A Minibinder Against a 2'-5' RNA Ligase Family Protein from Chloroflexota

The target is a 2'-5' RNA ligase family protein from a Chloroflexota bacterium, and the sequence used may be a single domain of it. The binder is a minibinder of 76 residues.

Target sequence: MTHQPSSVTLAAMEALAGEFEAAWAQFQDLNNLRLVPDTLEAEWTRGRDTYLAFLVPVDDPHVAEHLRKLVRAVEDIPGVDPYPEAYWHMTIKGAGFENQKADRPEDVSPGNVRSIAEAARALFAQQPPFEARVGLAAAFPEVVFAEVWDALPVRELNERVLRAIPALVRYPFDGPHFLPHVSIARFTSHQGLSRLKETVASLREEGAGPKFSVRQIRFIRAHLSKLAPTFETIESYRLS

Starting binder sequence: MKLRLKGLSEKERERALAAYLADEFDIDNEDFMLFQVDYYVKYFGLKLDDDDDDDDDDELAEKAVKLMKYSGPFRI

Here is the predicted structure of the unmutated complex.
């Protein structure tokens, strides 16, 4: 009788479930995917080659095995390009583009990266480890992903990072609408869209994946010159 | 807030949508939100309808909110 969820926690779980169902409904209504080629990254990145983020890498072997099953189900669909396992992660909050000029609201000068890491240290030291579950297979217009069902902590951390580090920009998907997830494959053509809808729907009928503990967050540089970015760890934060 | 596009120029319609979405997402920087709107118009084919039907404005607002919540450059 030790862990009955509070009414706040139940409401947060229902809200997250509702957001994931809305995202799935949007995908089912698509006529076109959003393709993720190298030229699209150049348009988004605008010559900036380094992105900063706070994230949780996938290091639980049961989670990794579940994600491999999802990849195997979709990888033969035309236009589906799986990410390497080293790239699998759950984002807590993007922290902007690192570049010397740093003249946009979302930019971070190299000289400010350390102060961001330090501000985050105090914030994450206050967060106890928490349990999450890999949820249903799903898709955004850009990617196939696994939902992550955490009840509340990831959305709270996303919001607290925004408050603790005011230089970071708020995107529409930040805050109470933030969807914890792990992207596993990107789309490179529209050809497989109908098969994607059917395959992901079948995977969703198979149900959720394993539970896992979130015990550490990393602050990373994503080097955007490659098809799947590589990560360089700036700092690791043990949750306590 | 309710999105109302009737009688607006193309540029005014984008700014009206940006103001609507900034209020919806509690974002203070409307110019940053306008950049996001321009991105979605360009890359997702989000059409700012010049039809004077109020129901079309409500449908556009709902579609825009969903796209900004459930897609975007850092989903990759």
């Amino acid at each position: 009788m030790t862990h009955q969820p509070s009414s706040v926690t139940l409401a947060a779980m229902e809200a997250l479930a509702g957001e994931f169902e809305a995202a799935w409904a949007q995908f089912q209504d698509l006529n076109n995917l959003r393709l993720v080629p190298d030229t699209l990254e150049a348009e988004w990145t605008r010559g900036r080659d380094t992105y900063l983020a706070f994230l949780v890498p996938v290091d639980d072997p049961h989670v990794a095995e579940h994600l491999r099953k999802l990849v195997r189900a979709v990888e033969d669909i035309p236009g589906v390009d799986p990410y390497p396992e080293a790239y699998w992660h759950m984002t807590i909050k993007g922290a902007g583009f690192e570049n010397q000029k740093a003249d946009r609201p979302e930019d971070v000068s190299p000289g400010n990266v350390r102060s961001i890491a330090e501000a985050a240290r105090a914030l994450f030291a206050q967060q106890p480890p928490f349990e999450a579950r890999v949820g249903l297979a799903a898709a955004f217009p850009e990617v196939v992903f696994a939902e992550v069902w955490d009840a509340l902590p990831v959305r709270e951390l996303n919001e607290r990072v925004l408050r603790a580090i005011p230089a970071l920009v708020r995107y529409p998907f930040d805050g109470p609408h933030f969807l914890p997830h792990v992207s596993i494959a990107r789309f490179t053509s529209h050809q497989g869209l109908s098969r994607l809808k059917e395959t992901v729907a079948s995977l969703r009928e198979e149900g959720a994946g394993p539970k896992f503990s979130v015990r550490q967050i990393r602050f990373i540089r994503a080097h955007l010159s490659k098809l799947a970015p590589t990560f360089e760890t700036i700092e690791s934060y043990r949750l306590s | 807030m309710k999105l109302r596009l009737k009688g607006l120029s193309e540029k005014e319609r984008e700014r009206a949508l940006a103001a609507y979405l900034a209020d919806e997402f509690d974002i203070d920087n409307e110019d940053f939100m306008l950049f996001q709107v321009d991105y979605y118009v360009k890359y997702f084919g989000l059409k700012l309808d010049d039809d004077d039907d109020d129901d079309d404005d409500d449908e556009l607002a709902e579609k825009a909110v969903k796209l900004m919540k459930y897609s975007g450059p850092f989903r990759i």

The site on the target is a cleft that includes His89 and His181, which belong to the paired His-X-Thr/Ser motifs typical of this family's active site. Its surface is mixed. Nonpolar and aromatic residues (Trp44, Tyr51, Phe140, Pro141, Tyr171, Pro172, Phe173) alternate with acids (Glu19, Glu43, Glu142) and arginines (Arg34, Arg46, Arg170). In the starting model, the binder's second helix lies against Arg34, Trp44 and Tyr171, its third helix reaches Glu19 and the small pocket around Ala22 and Ala23, and its C-terminal tail runs past Phe140, Pro141 and Glu142.

No binding was measured for any design; every structure and every effect described here is computed by a structure prediction model. Each design modifies the running best, and its mutations are carried forward only if binding is predicted to improve. Mutations made together are judged together.

1. Design 1 carries S71Y and R75T, both in the C-terminal tail of the binder. Ser71 rests against the target's Pro141, while Arg75 lies on Phe140 and Phe173 and makes a backbone hydrogen bond to Ser183. The double variant is scored against the starting binder, and its predicted binding is judged far worse. The running best is unchanged. The model finds no reliable placement for the variant, so there are no new contacts to read. A likely factor is bulk, since tyrosine is much larger than the serine it replaces beside Pro141.

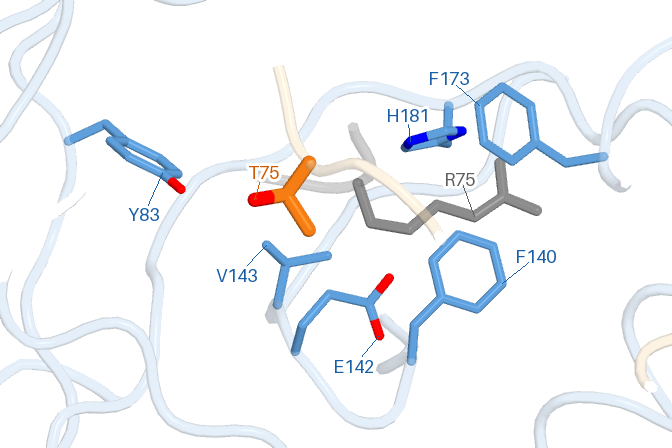
Close-up of R75T with the target's Tyr83, Phe140, Glu142, Val143, Phe173 and His181; the old side chain is gray, the new one orange and the target's residues blue. Each close-up shows one of several predicted models, with close polar atoms joined by dashes; only those that persist from model to model count as bonds in the text.

2. Design 2 combines L67S and Y70A on the third helix with R75I in the tail. Leu67 makes a backbone hydrogen bond to the target's Gln26. Tyr70 hydrogen-bonds to Glu19 and fills the space between Ala22, Ala23, Gln26, Phe140 and Leu179. Arg75 covers Phe140 and Phe173. The triple substitution is predicted to reduce affinity for the target severely, and it is not retained. Again no dependable complex is modelled. The loss of the large Tyr70 side chain probably contributes, though the three mutations are not separated.

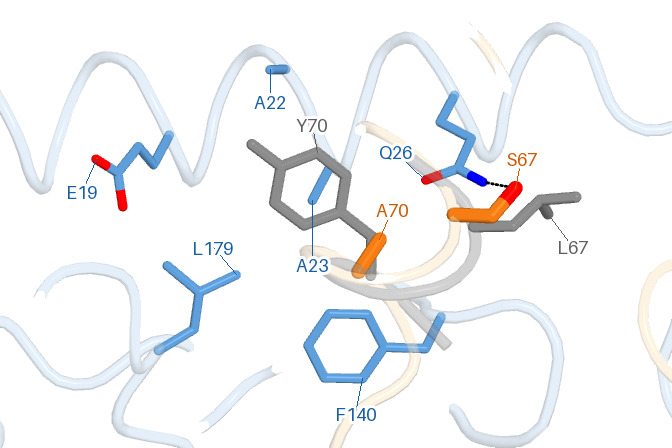
Close-up of Y70A and L67S with the target's Glu19, Ala22, Ala23, Gln26, Phe140 and Leu179.

3. Design 3 joins Y39F on the second helix, Y70N on the third and G72S in the tail. Tyr39 hydrogen-bonds to the target's Arg34 and lies on Arg34 and Trp44; Tyr70 has the contacts given above; Gly72 makes a backbone hydrogen bond to Glu142. The predicted effect on binding is unfavorable, and the running best stands. Asn70 keeps only Ala23, and Phe39 now touches Glu43 alone. Ser72 retains the backbone bond to Glu142. Asparagine is probably too small and too polar to replace the tyrosine ring in this pocket.

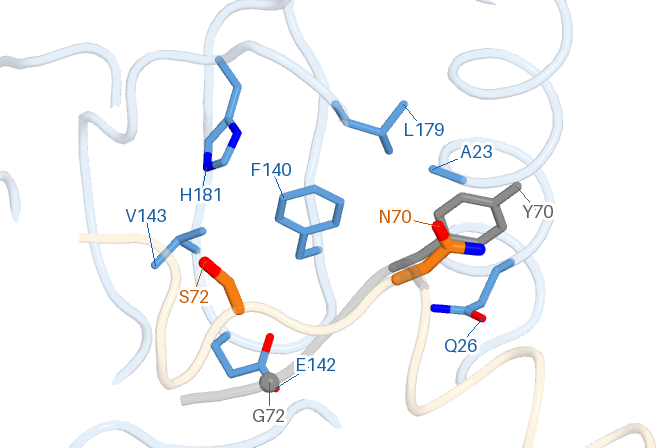
Close-up of Y70N and G72S with the target's Ala23, Gln26, Phe140, Glu142, Val143, Leu179 and His181.

4. Design 4 carries I27D, F32Y and Y70D. Ile27, in the loop before the second helix, packs against the target's Arg170, Tyr171 and Pro172. Phe32, on that helix, covers Val169 and Tyr171, and Tyr70 occupies its pocket beside Glu19. Relative to the running best, predicted binding deteriorates greatly, and the mutations are dropped. The model does not settle on a bound arrangement. Aspartate at position 70 would bring a negative charge towards Glu19, a plausible source of repulsion.

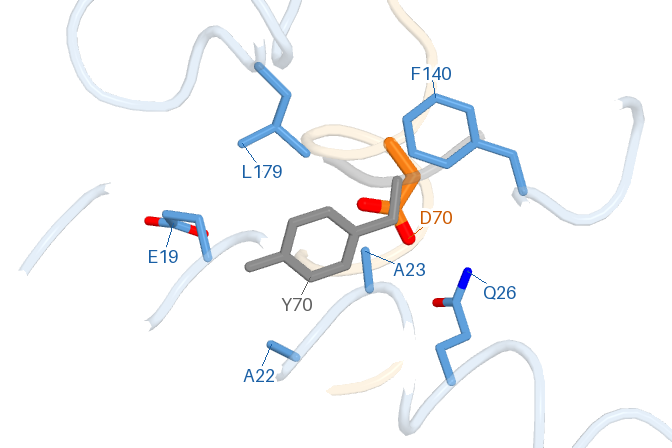
Close-up of Y70D, the variant laid onto the earlier design's pose, with the target's Glu19, Ala22, Ala23, Gln26, Phe140 and Leu179.

5. Design 5 carries only Y39F and G72S. As before, Tyr39 bonds to the target's Arg34 and lies on Trp44, and Gly72 contributes a backbone hydrogen bond to Glu142. The pair is scored against the starting binder, and its predicted binding is judged better; it becomes the running best. Phe39 packs against Leu40, Glu43 and Trp44. Ser72 keeps its backbone bond and adds contact with Phe173, while the binder's Ser71 gains a hydrogen bond to Glu142. A purely nonpolar ring may suit Trp44 and Leu40 better. Since Design 3 differs from this one only by Y70N, the comparison isolates that asparagine as harmful in the model.

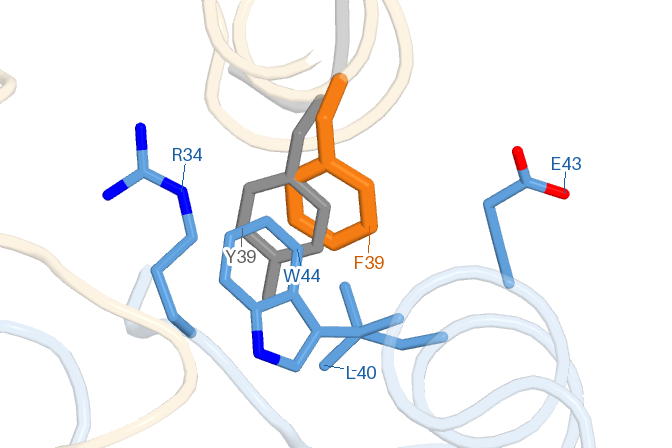
Close-up of Y39F with the target's Arg34, Leu40, Glu43 and Trp44.

6. Design 6 trims two isoleucines, with I27V and I76V. Ile27 touches the target's Arg170, Tyr171 and Pro172; Ile76, the last residue, packs on Val36 and makes backbone hydrogen bonds to Tyr83 and Tyr87. The double substitution is predicted to reduce affinity for the target, and it is not adopted. Val27 keeps only Arg170, and Val76 loses its side-chain packing while its backbone bonds to His89 instead. The smaller side chains presumably cover less of the nonpolar surface.

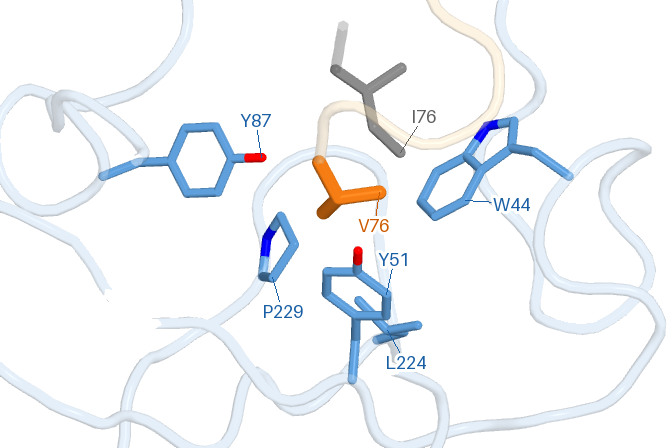
Close-up of I76V, the old binder laid onto the new pose, with the target's Trp44, Tyr51, Tyr87, Leu224 and Pro229.

7. Design 7 combines Y43H on the second helix with M68F and Y70F on the third. Tyr43 packs on the target's Leu40 and Glu43, Met68 on Pro172, and Tyr70 within its pocket while hydrogen-bonding to Glu19. The predicted effect on binding is unfavorable, and the running best is kept. Phe68 still covers Pro172, and Phe70 still fills the pocket, but the bond to Glu19 is gone; His43 makes only loose contact with Glu41 and Glu43. Loss of the tyrosine hydroxyl beside Glu19 is a reasonable explanation, although the mutations are not resolved individually.

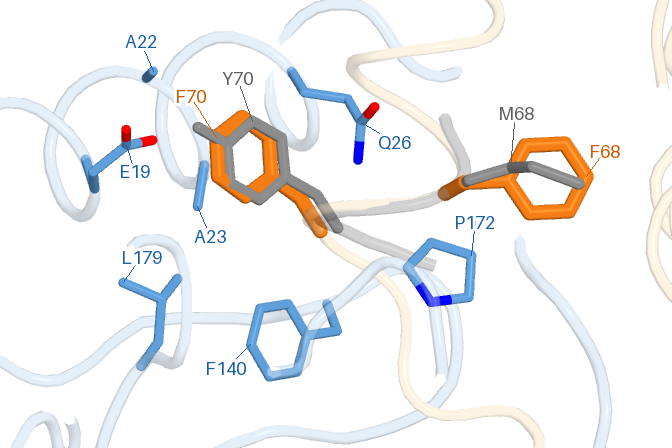
Close-up of Y70F and M68F with the target's Glu19, Ala22, Ala23, Gln26, Phe140, Pro172 and Leu179.

8. Design 8 carries N29D, Q36Y and M68F. Asn29 lies loosely near the target's Pro105, Gln36 packs on Tyr171, and Met68 on Pro172. Relative to the running best, predicted binding deteriorates greatly, and nothing is carried forward. Yet Tyr36 touches both Tyr171 and Pro172, Phe68 stays on Pro172, and Asp29 sits where asparagine did. Some contacts slip elsewhere, including that of the binder's Phe74 with Tyr51, but they do not explain so large a loss.

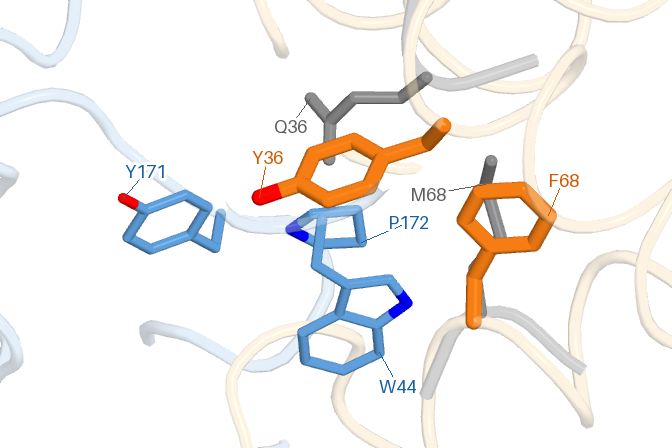
Close-up of Q36Y and M68F with the target's Trp44, Tyr171 and Pro172.

9. Design 9 carries F25I, N29I and F32H. Phe25, at the end of the first helix, packs on the target's Pro172; Asn29 is near Pro105; Phe32 spans Pro105, Glu106, Val169 and Tyr171. The triple variant is scored against the running best, and its predicted binding is judged far worse. It is set aside. No trustworthy bound model emerges. Two aromatic side chains are lost or made more polar at once, which may weaken the nonpolar contact, but the individual contributions remain unknown.

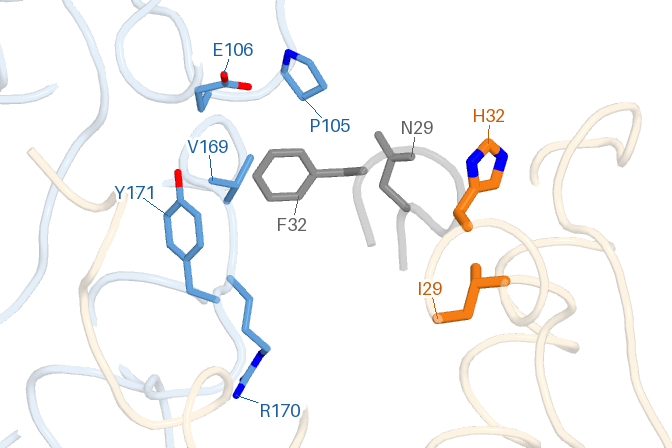
Close-up of F32H and N29I, the variant laid onto the earlier design's pose, with the target's Pro105, Glu106, Val169, Arg170 and Tyr171.

10. Design 10 pairs F25S with F44N. Phe25 packs on the target's Pro172, and Phe44, at the end of the second helix, lies on Arg34 and Leu40 while its backbone hydrogen-bonds to Arg34. The double substitution is predicted to reduce affinity for the target severely, and the running best persists. The whole binder shifts. Ser25 still touches Pro172, whereas the Asn44 side chain now hydrogen-bonds to the backbone of Asn31 and Asn32. Replacing two large nonpolar side chains with small polar ones probably costs more than these new bonds return.

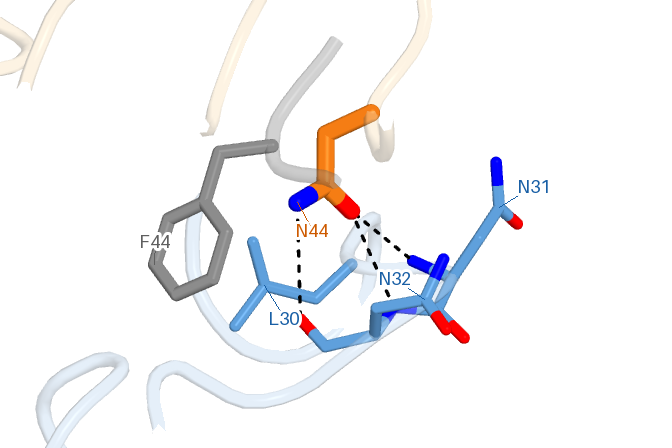
Close-up of F44N, the old binder laid onto the new pose, with the target's Leu30, Asn31 and Asn32.

11. Design 11 carries F35M, F44W and S71G. Phe35 packs on the target's Trp44, Phe44 on Arg34 and Leu40, and Ser71 on Pro141 with a hydrogen bond to Glu142. The predicted effect on binding is approximately null, and the mutations are not kept. Met35 moves to Arg104 and Pro105, Trp44 of the binder covers Leu30, Arg34 and Pro141, and Gly71 retains only loose contacts. The binder's Tyr43 gains a hydrogen bond to Glu142, which may compensate for the one lost with Ser71.

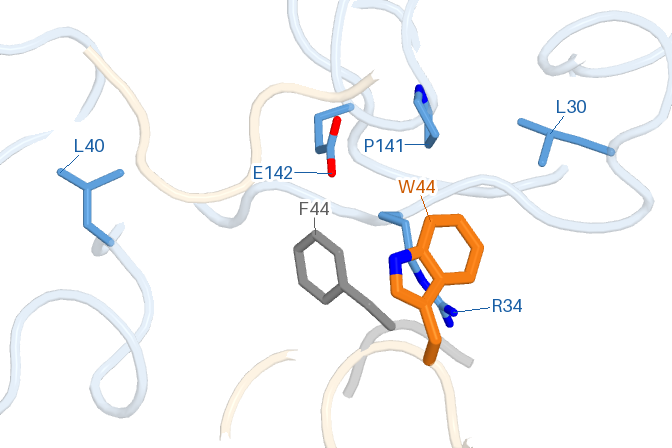
Close-up of F44W with the target's Leu30, Arg34, Leu40, Pro141 and Glu142.

12. Design 12 carries I27E, Y70T and I76R. Ile27 packs on the target's Arg170, Tyr171 and Pro172, Tyr70 fills its pocket and bonds to Glu19, and Ile76 lies on Val36. Relative to the running best, predicted binding deteriorates greatly, and the design is discarded. The model offers no credible complex. All three mutations replace a nonpolar or aromatic side chain with a charged or smaller polar one, which is likely to be poorly tolerated at these contacts.

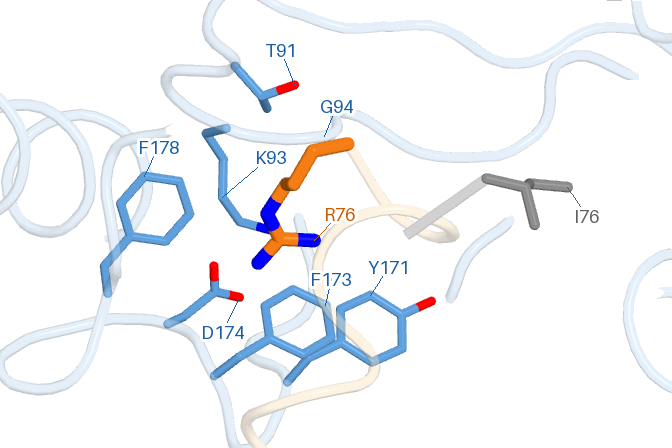
Close-up of I76R, the variant laid onto the earlier design's pose, with the target's Thr91, Lys93, Gly94, Tyr171, Phe173, Asp174 and Phe178.

13. Design 13 carries F44M and I76L. Phe44 packs on the target's Arg34 and Leu40 and makes its backbone bond to Arg34; Ile76 packs on Val36, with backbone bonds to Tyr83 and Tyr87. The double variant is scored against the running best, and its predicted binding is judged about equivalent, so it is not carried forward. Met44 keeps both contacts with Arg34 but leaves Leu40, while Leu76 takes up Leu40 and retains the backbone bond to Tyr87. Exchanging one nonpolar side chain for another probably preserves the character of both contacts.

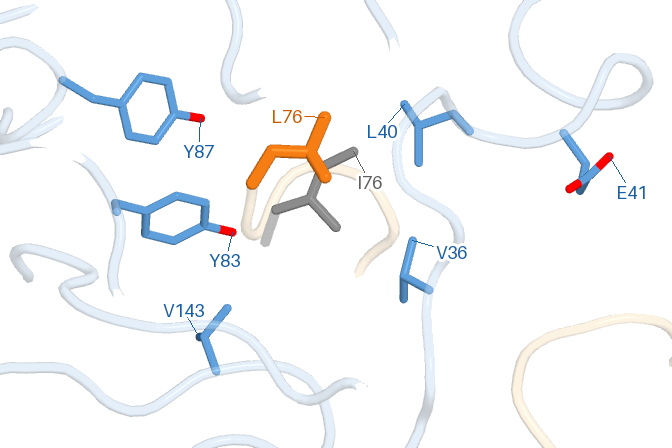
Close-up of I76L with the target's Val36, Leu40, Glu41, Tyr83, Tyr87 and Val143.

14. Design 14 places Q36L, Y43H and F44M along the second helix. Gln36 packs on the target's Tyr171, Tyr43 on Leu40 and Glu43, and Phe44 on Arg34 and Leu40. The triple substitution is predicted to enhance affinity for the target, and it becomes the running best. Leu36 now covers Trp44 and Pro172, His43 hydrogen-bonds to Glu43, and Met44 keeps its backbone bond to Arg34. A nonpolar side chain at position 36 plausibly suits this nonpolar patch better than glutamine, but no variant separates it from Y43H.

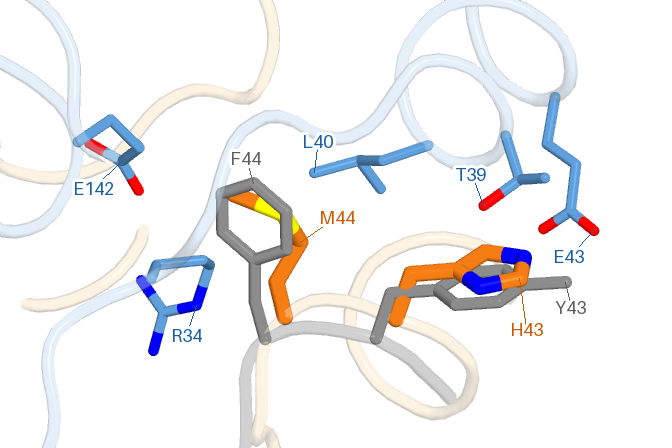
Close-up of Y43H and F44M with the target's Arg34, Thr39, Leu40, Glu43 and Glu142.

15. Design 15 carries F35Y, M68F and I76L. Phe35 packs on the target's Trp44 and Arg46, Met68 on Pro172, and Ile76, in this background, on Tyr51. The predicted effect on binding is favorable, and all three mutations enter the running best. Leu76 reaches Ala222 and Phe231 as well as Tyr51, Phe68 remains on Pro172, and Tyr35 makes only light contact with Glu43, Arg46 and Arg104. The wider nonpolar contact of Leu76 is the clearest change and may account for part of the gain.

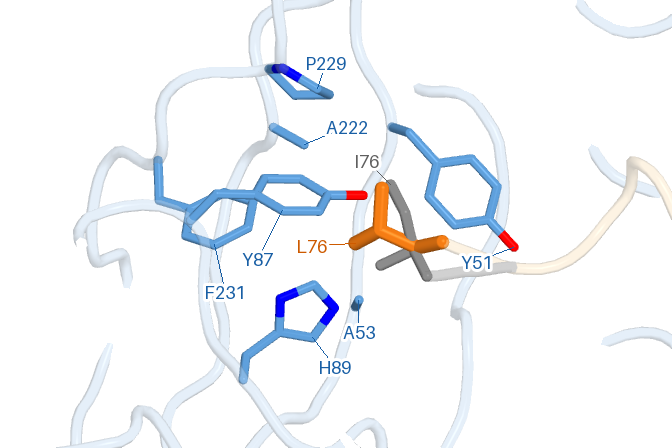
Close-up of I76L with the target's Tyr51, Ala53, Tyr87, His89, Ala222, Pro229 and Phe231.

16. Design 16 carries F68L, K69R and S71F. Phe68 packs on the target's Pro172, Lys69 forms a salt bridge with Glu19 and lies on His177, and Ser71 touches Pro141 and hydrogen-bonds to Glu142. Relative to the running best, predicted binding deteriorates greatly, and the mutations are rejected. The binder shifts on the surface. Leu68 stays on Pro172, Arg69 keeps His177 but loses the salt bridge, and Phe71 lies on Glu142 and Phe173. The bulk of phenylalanine in place of serine may drive the shift, though its share is not isolated.

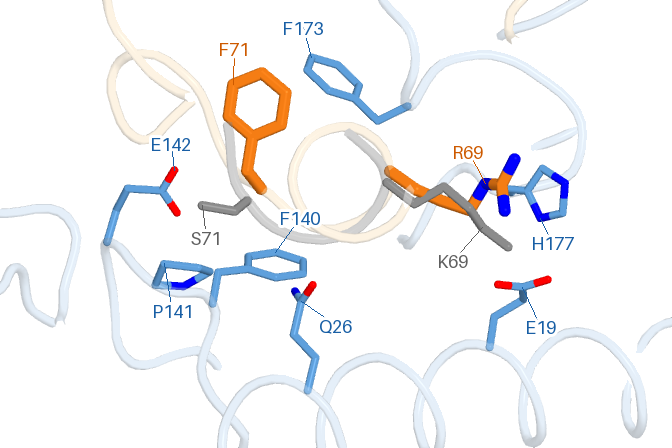
Close-up of S71F and K69R with the target's Glu19, Gln26, Phe140, Pro141, Glu142, Phe173 and His177.

The overall best is therefore Design 15, predicted to bind far better than the starting binder. It differs from it by F35Y, Q36L, Y39F, Y43H, F44M, M68F, G72S and I76L.

Final binder sequence: MKLRLKGLSEKERERALAAYLADEFDIDNEDFMLYLVDFYVKHMGLKLDDDDDDDDDDELAEKAVKLFKYSSPFRL

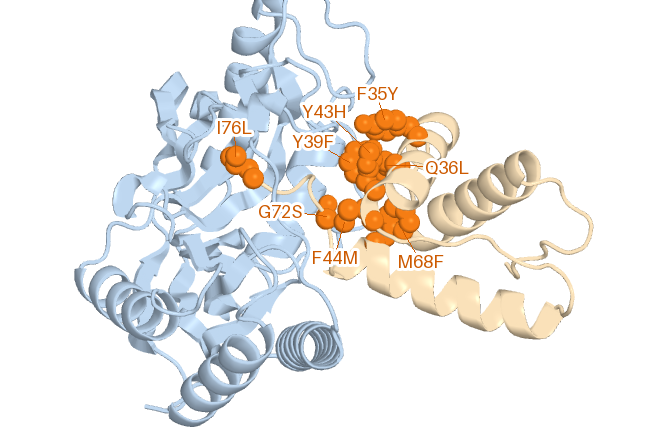
The whole final complex, with the target pale blue, the binder pale orange and the side chains that differ from the start shown as orange spheres.

What this target wants from a binder, as far as the predictions show, is a nonpolar surface with a few well-placed polar groups. Position 70 gives the clearest lesson. The predictions favor tyrosine, which fills the pocket around Ala22, Ala23 and Leu179 and bonds to Glu19. Asparagine is harmful there when isolated, and alanine, aspartate, threonine and phenylalanine all occur in designs predicted to be worse. Lysine at 69 is worth keeping for its salt bridge with Glu19, although arginine was tested only in company.

Around Tyr171 and Pro172, the model favors keeping phenylalanine at 25 and 32 and isoleucine at 27; every replacement tried there accompanies a loss, but never alone. Leucine at 36 belongs to a favorable set. Phenylalanine at 68 appears in both favorable and unfavorable sets, so its own effect is unsettled. Facing Trp44 and Arg34, phenylalanine at 39 is favored together with serine at 72, and position 44 accepts methionine or tryptophan, whereas asparagine accompanies a severe loss.

In the tail, a small residue at 71 is advisable beside Pro141 and Glu142, since both aromatic replacements coincide with large losses. Position 76 favors leucine, which is neutral in one background and part of a gain in another. What to avoid, above all, is acidic side chains at 27 and 70, small or polar substitutes for the buried aromatics, and added bulk at 71.